# Side-chain recognition between an antibody Fv and a peptidylprolyl isomerase

The target is a peptidylprolyl isomerase from Rhabditida.

Target sequence: MEHKGGAPTGSDSQSKALASATAWREAVTHKIDESKCRKAETGDTIHQQYILHLEDGTFVDSSFSRNAPFIFQLNRGQVIKGMDIAMNGMCEGERRKVIIPSEYGYGDDGRPPQIPGKARLYFDITLEKLIKKDELMNDSHLTYHS

Starting Fv (chains H: and L:, each numbered sequentially; target residues carry no prefix): VH: QVQLQESGPGLVAPSQSLSITCTVSGFSLSFNGVNWVRQPPGKGLEWLGMINLEGKGYYNSALKSRLSISKDNSKSQVFLKMNSLHTDDTARYYCARKAQEALDYWGQGTTLTVSS VL: DIVLTQSPASLSASVGETVTITCRASGNINSALAWYQQKQGKSPQLLVYYGSRLADGVPSRFSGSGSGTQYSLKINSLQPDDFGSYYCQHGYNSPYTFGGGTKLEIK

In silico complex, binder last:
């Protein structure tokens, strides 16, 4: 069993090594050139667009249907473990499809009534905007509207 | 570019079986679902079923006993099979890619005639 | 199964007019509602998804609105190219049913 945040092999990292024995699956669907990549790291603020389905195709939730991005701080326990793993190291503007096994999602209990226990989670994710931890803390008097 | 193309027998006798192949390109069946839809002449669209990423089929409740959807990811093909045909099954049959809770790319469709 | 009731079944309007087509769902579909245009002899084409978002390349004179169980497609300043049939479909859960369709004739 792979550890949380297991590193890719380093040759072709289209899937997480941690997921190979647990049905984790991942594909980059819109790639950002490495020279232009602003990478998501611990403590950064993520503005994410996402779509979530169950295995049978049932629609659970989407930022697009609410017309607002989902905003959270990476690796701060604000999202399921699988989402922190999936977003870590993504480039700003990158899009991925990720299948998260229940042990990195909502586990045996699920999140009733929408997500049953043991559910695999089918995500389309986009890192729409990245605010680096230092960018927020470097200005005196953070603006509420920027 | 995303493309889907249906290929089927055209004409089939009643009580026989239908088999239609959807060949896709420009996207992976490992990460995209495909839906089947039919349209009888002069009538509306009827959802038939879908195949999910893992290869499991989901079907129209009224047709479930006669339908089977399968795929071969390596050939980029999805297959629709329907048993026990009758003349009401005469229609144009489409395959389409599901994305964002909608069918964003459609094949051109193939016509099936079930002659009595 | 969720049933979509689409109205009107047919409608005639002149070039330049504005028309509205409605789609009512028998249960909440959480804005998972799509609109398609189908011209005579052609495959359907996606116009709107998530109730209000325009598909790429769709002219801005098309707009979708609604939430919960009530949805509408509005076509401003009708053009001759808008002739055809229109369908709603929900993408909430299987089966992904369609509305009965609306045939739009332009005169």
């Amino acid at each position: 069993m792979e550890h949380k945040g297991g590193a890719p092999t380093g040759s072709d990292s289209q899937s997480k090594a941690l997921a190979s024995a647990t049905a984790w699956r991942e594909a980059v669907t819109h790639k950002i050139d490495e020279s232009k990549c602003r990478k998501a790291e611990t403590g950064d603020t993520i503005h994410q667009q996402y779509i979530l389905h169950l295995e049978d195709g049932t629609f659970v939730d989407s930022s697009f249907s609410r017309n607002a991005p989902f905003i959270f701080q990476l690796n701060r326990g604000q999202v399921i473990k699988g989402m922190d793993i999936a977003m870590n190291g993504m480039c700003e503007g990158e899009r991925r499809k990720v299948i998260i096994p229940s042990e990195y999602g909502y586990g045996d209990d699920g999140r009733p009534p929408q997500i049953p226990g043991k559910a695999r989670l089918y995500f389309d994710i986009t890192l729409e905007k990245l605010i680096k931890k230092d960018e927020l803390m470097n200005d005196s008097h953070l603006t509420y509207h920027s | 570019q995303v493309q889907l193309q249906e290929s089927g027998p055209g004409l089939v006798a009643p009580s026989q079986s239908l088999s239609i192949t959807c060949t896709v390109s420009g996207f992976s069946l490992s990460f995209n679902g495909v839906n089947w839809v039919r349209q009888p002449p002069g009538k509306g669209l009827e959802w038939l079923g879908m195949i999910n990423l893992e290869g499991k089929g989901y079907y129209n409740s009224a047709l479930k006993s006669r339908l089977s959807i399968s795929k071969d990811n390596s050939k980029s093909q999805v297959f629709l099979k329907m048993n026990s045909l009758h003349t009401d099954d005469t229609a144009r049959y489409y395959c389409a890619r599901k994305a964002q809770e909608a069918l964003d790319y459609w094949g051109q469709g193939t016509t099936l005639t079930v002659s009595s | 199964d969720i049933v979509l009731t689409q109205s009107p079944a047919s409608l005639s309007a002149s070039v330049g007019e504005t028309v509205t087509i409605t789609c009512r769902a028998s249960g909440n579909i959480n804005s998972a509602l799509a609109w398609y245009q189908q011209k005579q002899g052609k495959s359907p084409q996606l116009l709107v998804y998530y109730g209000s978002r325009l598909a790429d390349g769709v002219p801005s004179r098309f707009s979708g609105s609604g939430s919960g169980t009530q949805y509408s497609l509005k076509i401003n300043s009708l053009q001759p190219d808008d002739f055809g049939s229109y369908y709603c479909q929900h993408g909430y859960n299987s089966p992904y049913t369609f509305g009965g369709g609306t045939k739009l004739e332009i005169k």

All structures and binding outcomes here are computed predictions, not laboratory measurements.

## Variant 1: H:E101F

In CDR-H3, H:E101 hydrogen-bonded to H53 and lay against both H53 and F59. With phenylalanine there, the variant scored below the starting Fv, which remained the working design. The antibody adopted a different pose, with H:F101 against T45, I71, F72 and Q73. Phenylalanine cannot reproduce the glutamate's hydrogen bond, which may have helped set the original orientation.

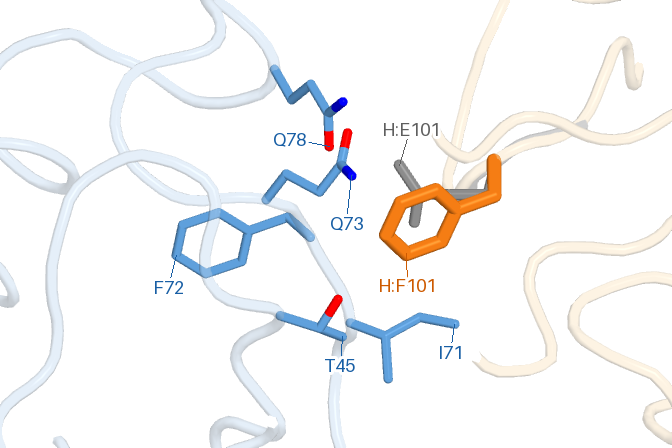
H:E101F near T45, I71, F72 and Q73, with the earlier binder laid onto the new pose, the old side chain gray, the new one orange and target residues blue. Only one of the repeated predictions is pictured each time, with dashes for its possible hydrogen bonds; some don't hold up in repeat predictions, and the text doesn't count them.

## Variant 2: L:R53S

L:R53, in CDR-L2, rested on the helical residue F64 and hydrogen-bonded to N67. Its replacement by serine ranked lower and was dropped. L:S53 kept no lasting contact, probably being too short to reach either partner. The heavy chain's contacts shifted too: H:F31 left R25 and E26 for T29, and H:N52 lost its bond to the E55 backbone.

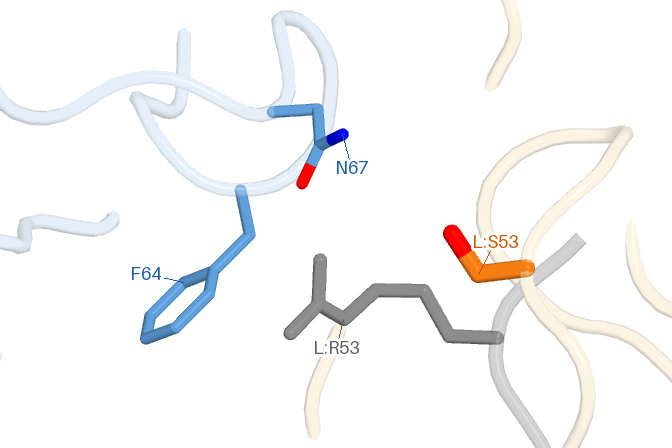
L:R53S beside F64 and N67.

## Variant 3: H:E101M

Methionine replaced the glutamate that met H53 and F59. By the model, this variant was far less likely to bind, and it was discarded. No reliable pose emerged, so new contacts could not be assigned. Methionine is flexible like glutamate but uncharged, suggesting that the carboxylate mattered.

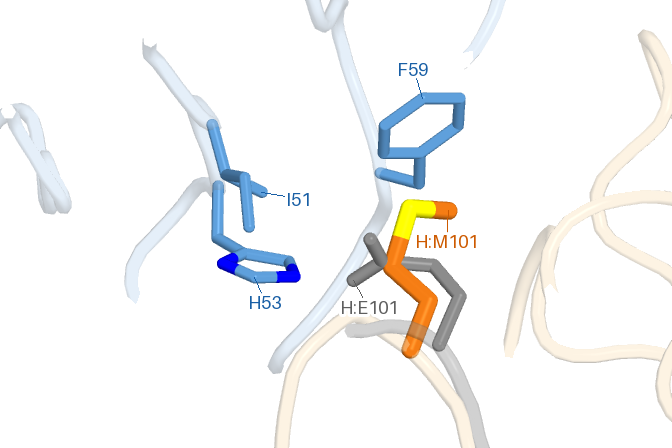
H:E101M laid onto the earlier design's pose, near I51, H53 and F59.

## Variant 4: H:E54K

This substitution reversed the charge of H:E54, a CDR-H2 residue that formed a salt bridge with R120. The variant scored far below the working design and was set aside. The model could not place it with confidence. A lysine facing R120 would be expected to turn attraction into repulsion.

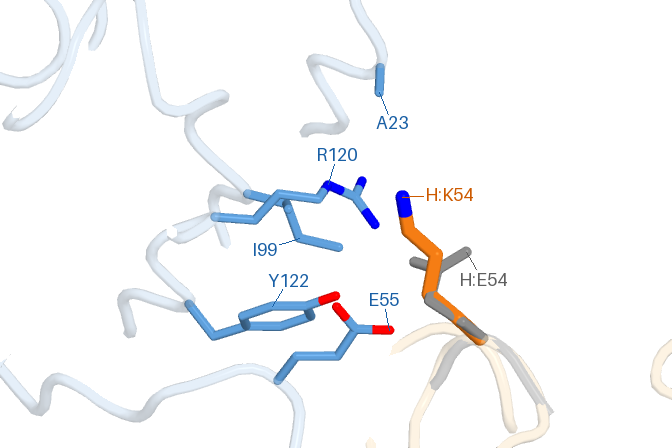
H:E54K laid onto the earlier design's pose, near E55, R120 and Y122.

## Variant 5: H:E54D

Aspartate kept the charge of R120's partner while shortening it by one methylene. This variant ranked far lower and was not retained. Its pose was also uncertain. Negative charge alone was apparently insufficient, perhaps because the salt bridge required glutamate's reach.

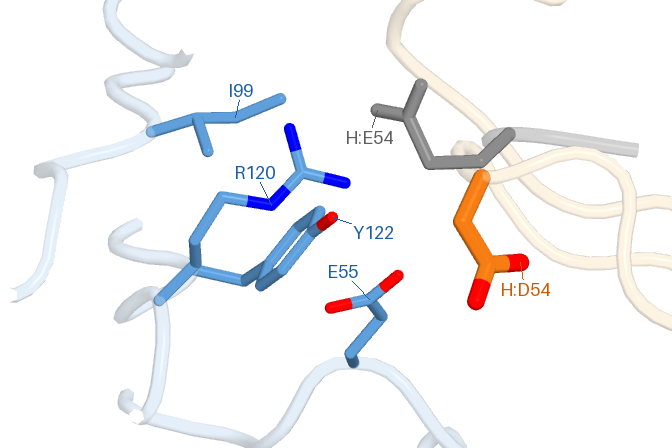
H:E54D with E55, I99, R120 and Y122.

## Variant 6: H:G33F

H:G33, in CDR-H1, had no persistent contact with the target. With phenylalanine in its place, the modelled interface improved greatly, and the variant became the working design. The ring settled against the loop residue G57. Glycine leaves its backbone exposed, so the ring plausibly filled empty space over a flat surface. The gain came even though H:E54 now sat near the similarly charged E55.

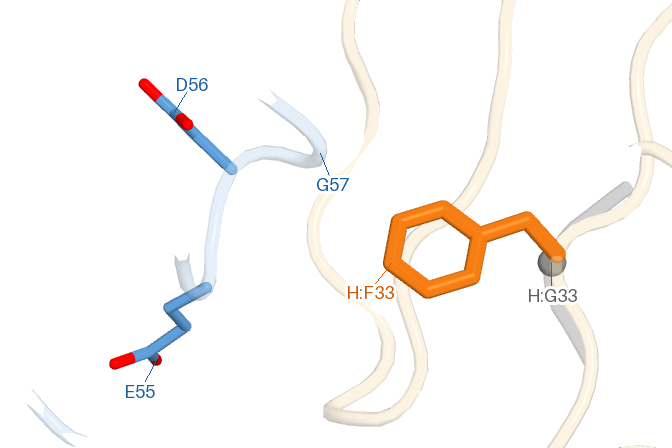
H:G33F beside E55, D56 and G57.

## Variant 7: H:F33L + H:E54K + H:A102T

H:F33 covered G57, while H:A102 in CDR-H3 had no regular partner. H:E54 by now formed salt bridges with R25 and R120, lay against E55 and hydrogen-bonded to Y122. The triple variant fell far below the working design and was abandoned. It yielded no dependable pose. H:E54K had done similar harm alone and could account for the result, leaving the other two substitutions unjudged.

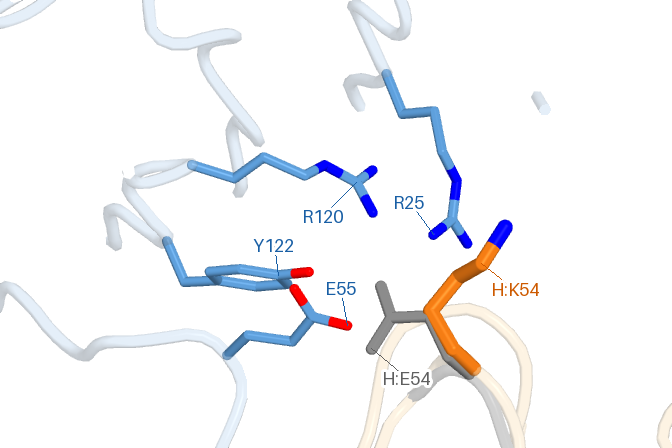
H:E54K laid onto the earlier design's pose, near R25, E55, R120 and Y122.

## Variant 8: H:F31Y + H:Y58T + L:Y50W

H:F31, in CDR-H1, lay across the strand residues R25, E26, A27 and K97. H:Y58, in CDR-H2, touched D56, and L:Y50, in CDR-L2, met F59, S62, F64 and S65. The modelled interface deteriorated sharply, and none of the three substitutions was kept.

H:Y31 added I99 and L:W50 added I51, but H:T58 no longer reached D56. H:K98 also lost its hydrogen bond to the G57 backbone, and H:Q100 moved from I51 to F64. Those losses may have outweighed the added packing, though no single substitution could be blamed.

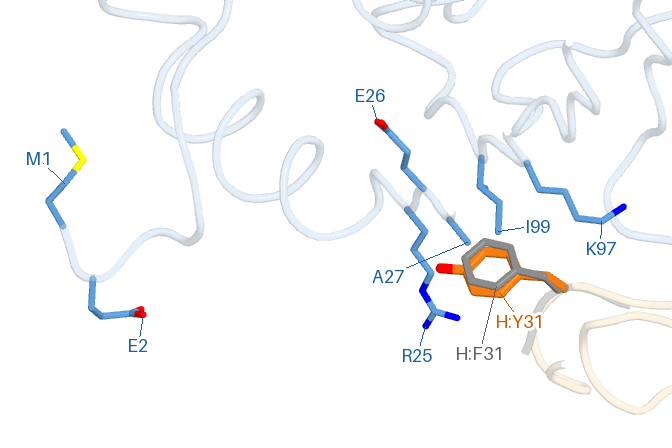
H:F31Y with R25, E26, A27, K97 and I99.

## Variant 9: H:F31L

Leucine replaced the ring that spanned R25, E26, A27 and K97. The variant ranked lower, leaving the working design unchanged. H:L31 touched only A27, and H:E54 lost its salt bridge to R25. A small branched side chain probably could not cover this broad strand surface.

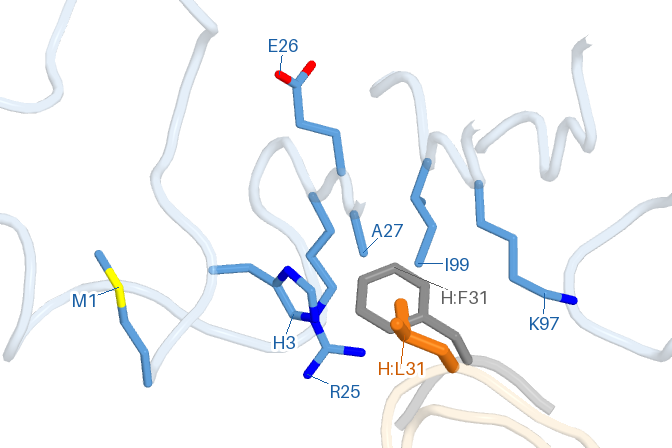
H:F31L near R25, E26, A27 and K97.

## Variant 10: H:E101F

The glutamate bonded to H53 and resting on F59 was again exchanged for phenylalanine, now with H:F33 present. The model judged this variant much less likely to bind, so the glutamate stayed. This time the ring remained at the site, against I51, H53 and F59. However, the hydrogen bonds from position 101 to H53 and from H:K98 to G57 both disappeared. Extra packing and new CDR-H1 bonds to K97 apparently did not compensate.

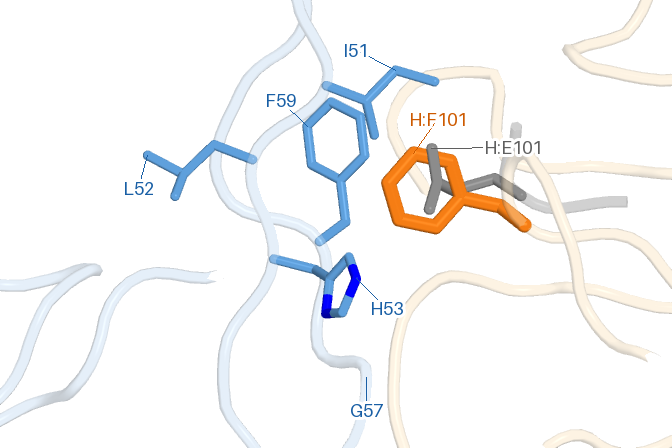
H:E101F among I51, H53, G57 and F59.

## Variant 11: H:F31W

Tryptophan enlarged the aromatic side chain lying on R25, E26, A27 and K97. This variant scored above the working design and took its place. H:W31 kept all four partners and added I99, suggesting that the wider indole covered the strands more fully. The salt bridge from H:E54 to R25 was lost, as with leucine, so that bridge appeared dispensable.

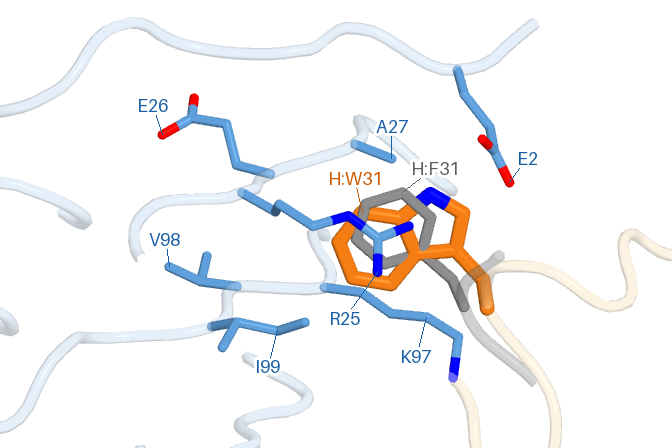
H:F31W with R25, E26, A27, K97 and I99.

## Variant 12: H:W31I

Isoleucine replaced the indole that stretched from R25, E26 and A27 to K97 and I99. The variant ranked far lower, and tryptophan was retained. H:I31 reached only A27 and K97. Together with the leucine result, this implied that the site rewarded a broad, flat side chain more than hydrophobicity alone.

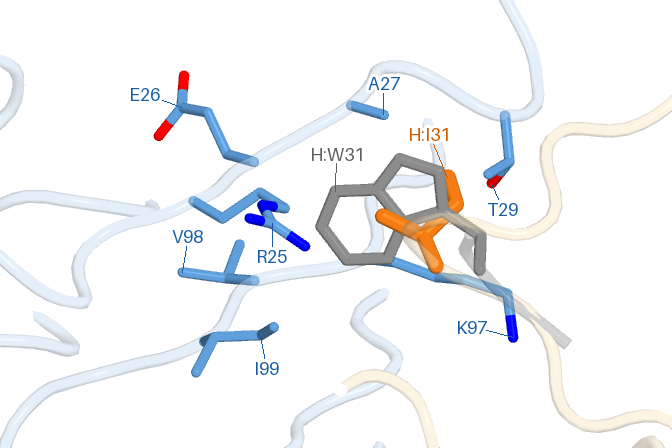
H:W31I near R25, E26, A27, K97 and I99.

## Variant 13: H:L53Y + H:E54R + H:Y58R

Within CDR-H2, H:L53 leaned on Y122, H:E54 engaged R120, Y122 and E55, and H:Y58 touched D56. The combination scored far below the working design and was rejected.

H:Y53 added contact with E55, and H:R54 and H:R58 formed salt bridges with E55 and D56, respectively. Yet H:R54 also brought positive charge close to R120, and hydrogen bonds to R25, G57, V60 and Y122 vanished. Losing H:E54 was a plausible cause, given the earlier single substitutions, but its effect was not isolated here.

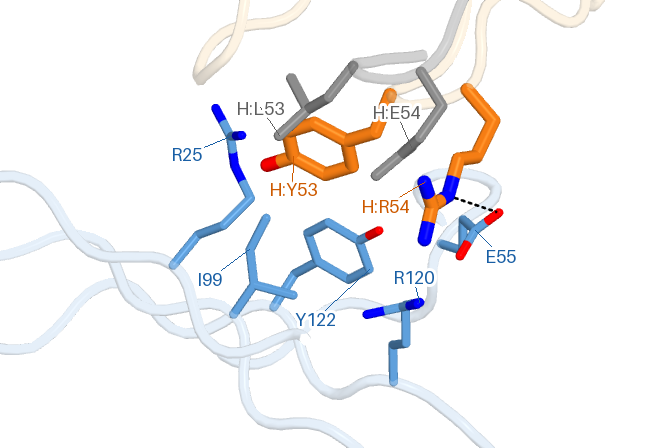
H:E54R + H:L53Y near E55, R120 and Y122.

## Variant 14: H:N32W + L:S31T + L:Y50F

H:N32 in CDR-H1 only grazed K97, and L:S31 in CDR-L1 only brushed S65. L:Y50 lay against F59, S62, F64 and S65. The modelled interface improved, and all three substitutions entered the working design.

H:W32 rested on T29 and K97, while L:T31 packed against S65 and hydrogen-bonded to it. L:F50 gave up S65 but gained I51, which H:E101 now touched too. L:N30 lost a bond to the V60 backbone. Firmer contact at two marginal positions may explain the gain, but individual contributions could not be separated.

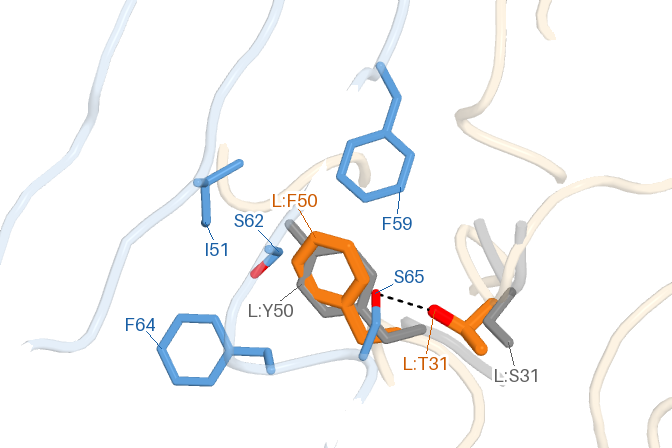
L:Y50F + L:S31T with I51, F59, S62, F64 and S65.

## What the target asks of a binder

The best design carried H:F31W + H:N32W + H:G33F + L:S31T + L:Y50F. It ranked far above the starting Fv, with a confidently predicted interface.

Final sequences: VH: QVQLQESGPGLVAPSQSLSITCTVSGFSLSWWFVNWVRQPPGKGLEWLGMINLEGKGYYNSALKSRLSISKDNSKSQVFLKMNSLHTDDTARYYCARKAQEALDYWGQGTTLTVSS VL: DIVLTQSPASLSASVGETVTITCRASGNINTALAWYQQKQGKSPQLLVYFGSRLADGVPSRFSGSGSGTQYSLKINSLQPDDFGSYYCQHGYNSPYTFGGGTKLEIK

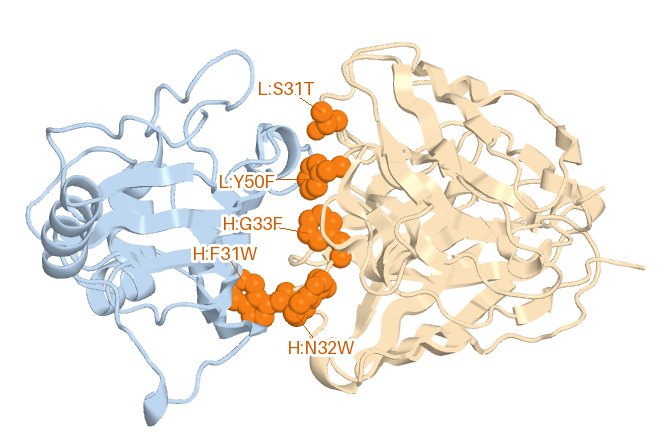
The final complex, with the target pale blue, the binder pale orange and side chains that differ from the start as orange spheres.

The predictions favor aromatic side chains in CDR-H1: tryptophan at H:31 over the strand surface from R25 to I99, and phenylalanine at H:33 against G57 and H53. Tryptophan at H:32, threonine at L:31 and phenylalanine at L:50 were supported only as a group.

They also favor keeping glutamate at H:54 opposite R120, arginine at L:53 beside F64, and glutamate at H:101 near F59. The last of these no longer bonded to H53 in the final model, so that bond may not fully explain the preference. Backbone hydrogen bonds to the E55–F59 loop appear worth preserving, particularly from H:K98 to G57, which was lost in three variants that ranked far lower.

The model argues against leucine or isoleucine at H:31, a shorter or positive residue at H:54, hydrophobic replacements at H:101, and serine at L:53.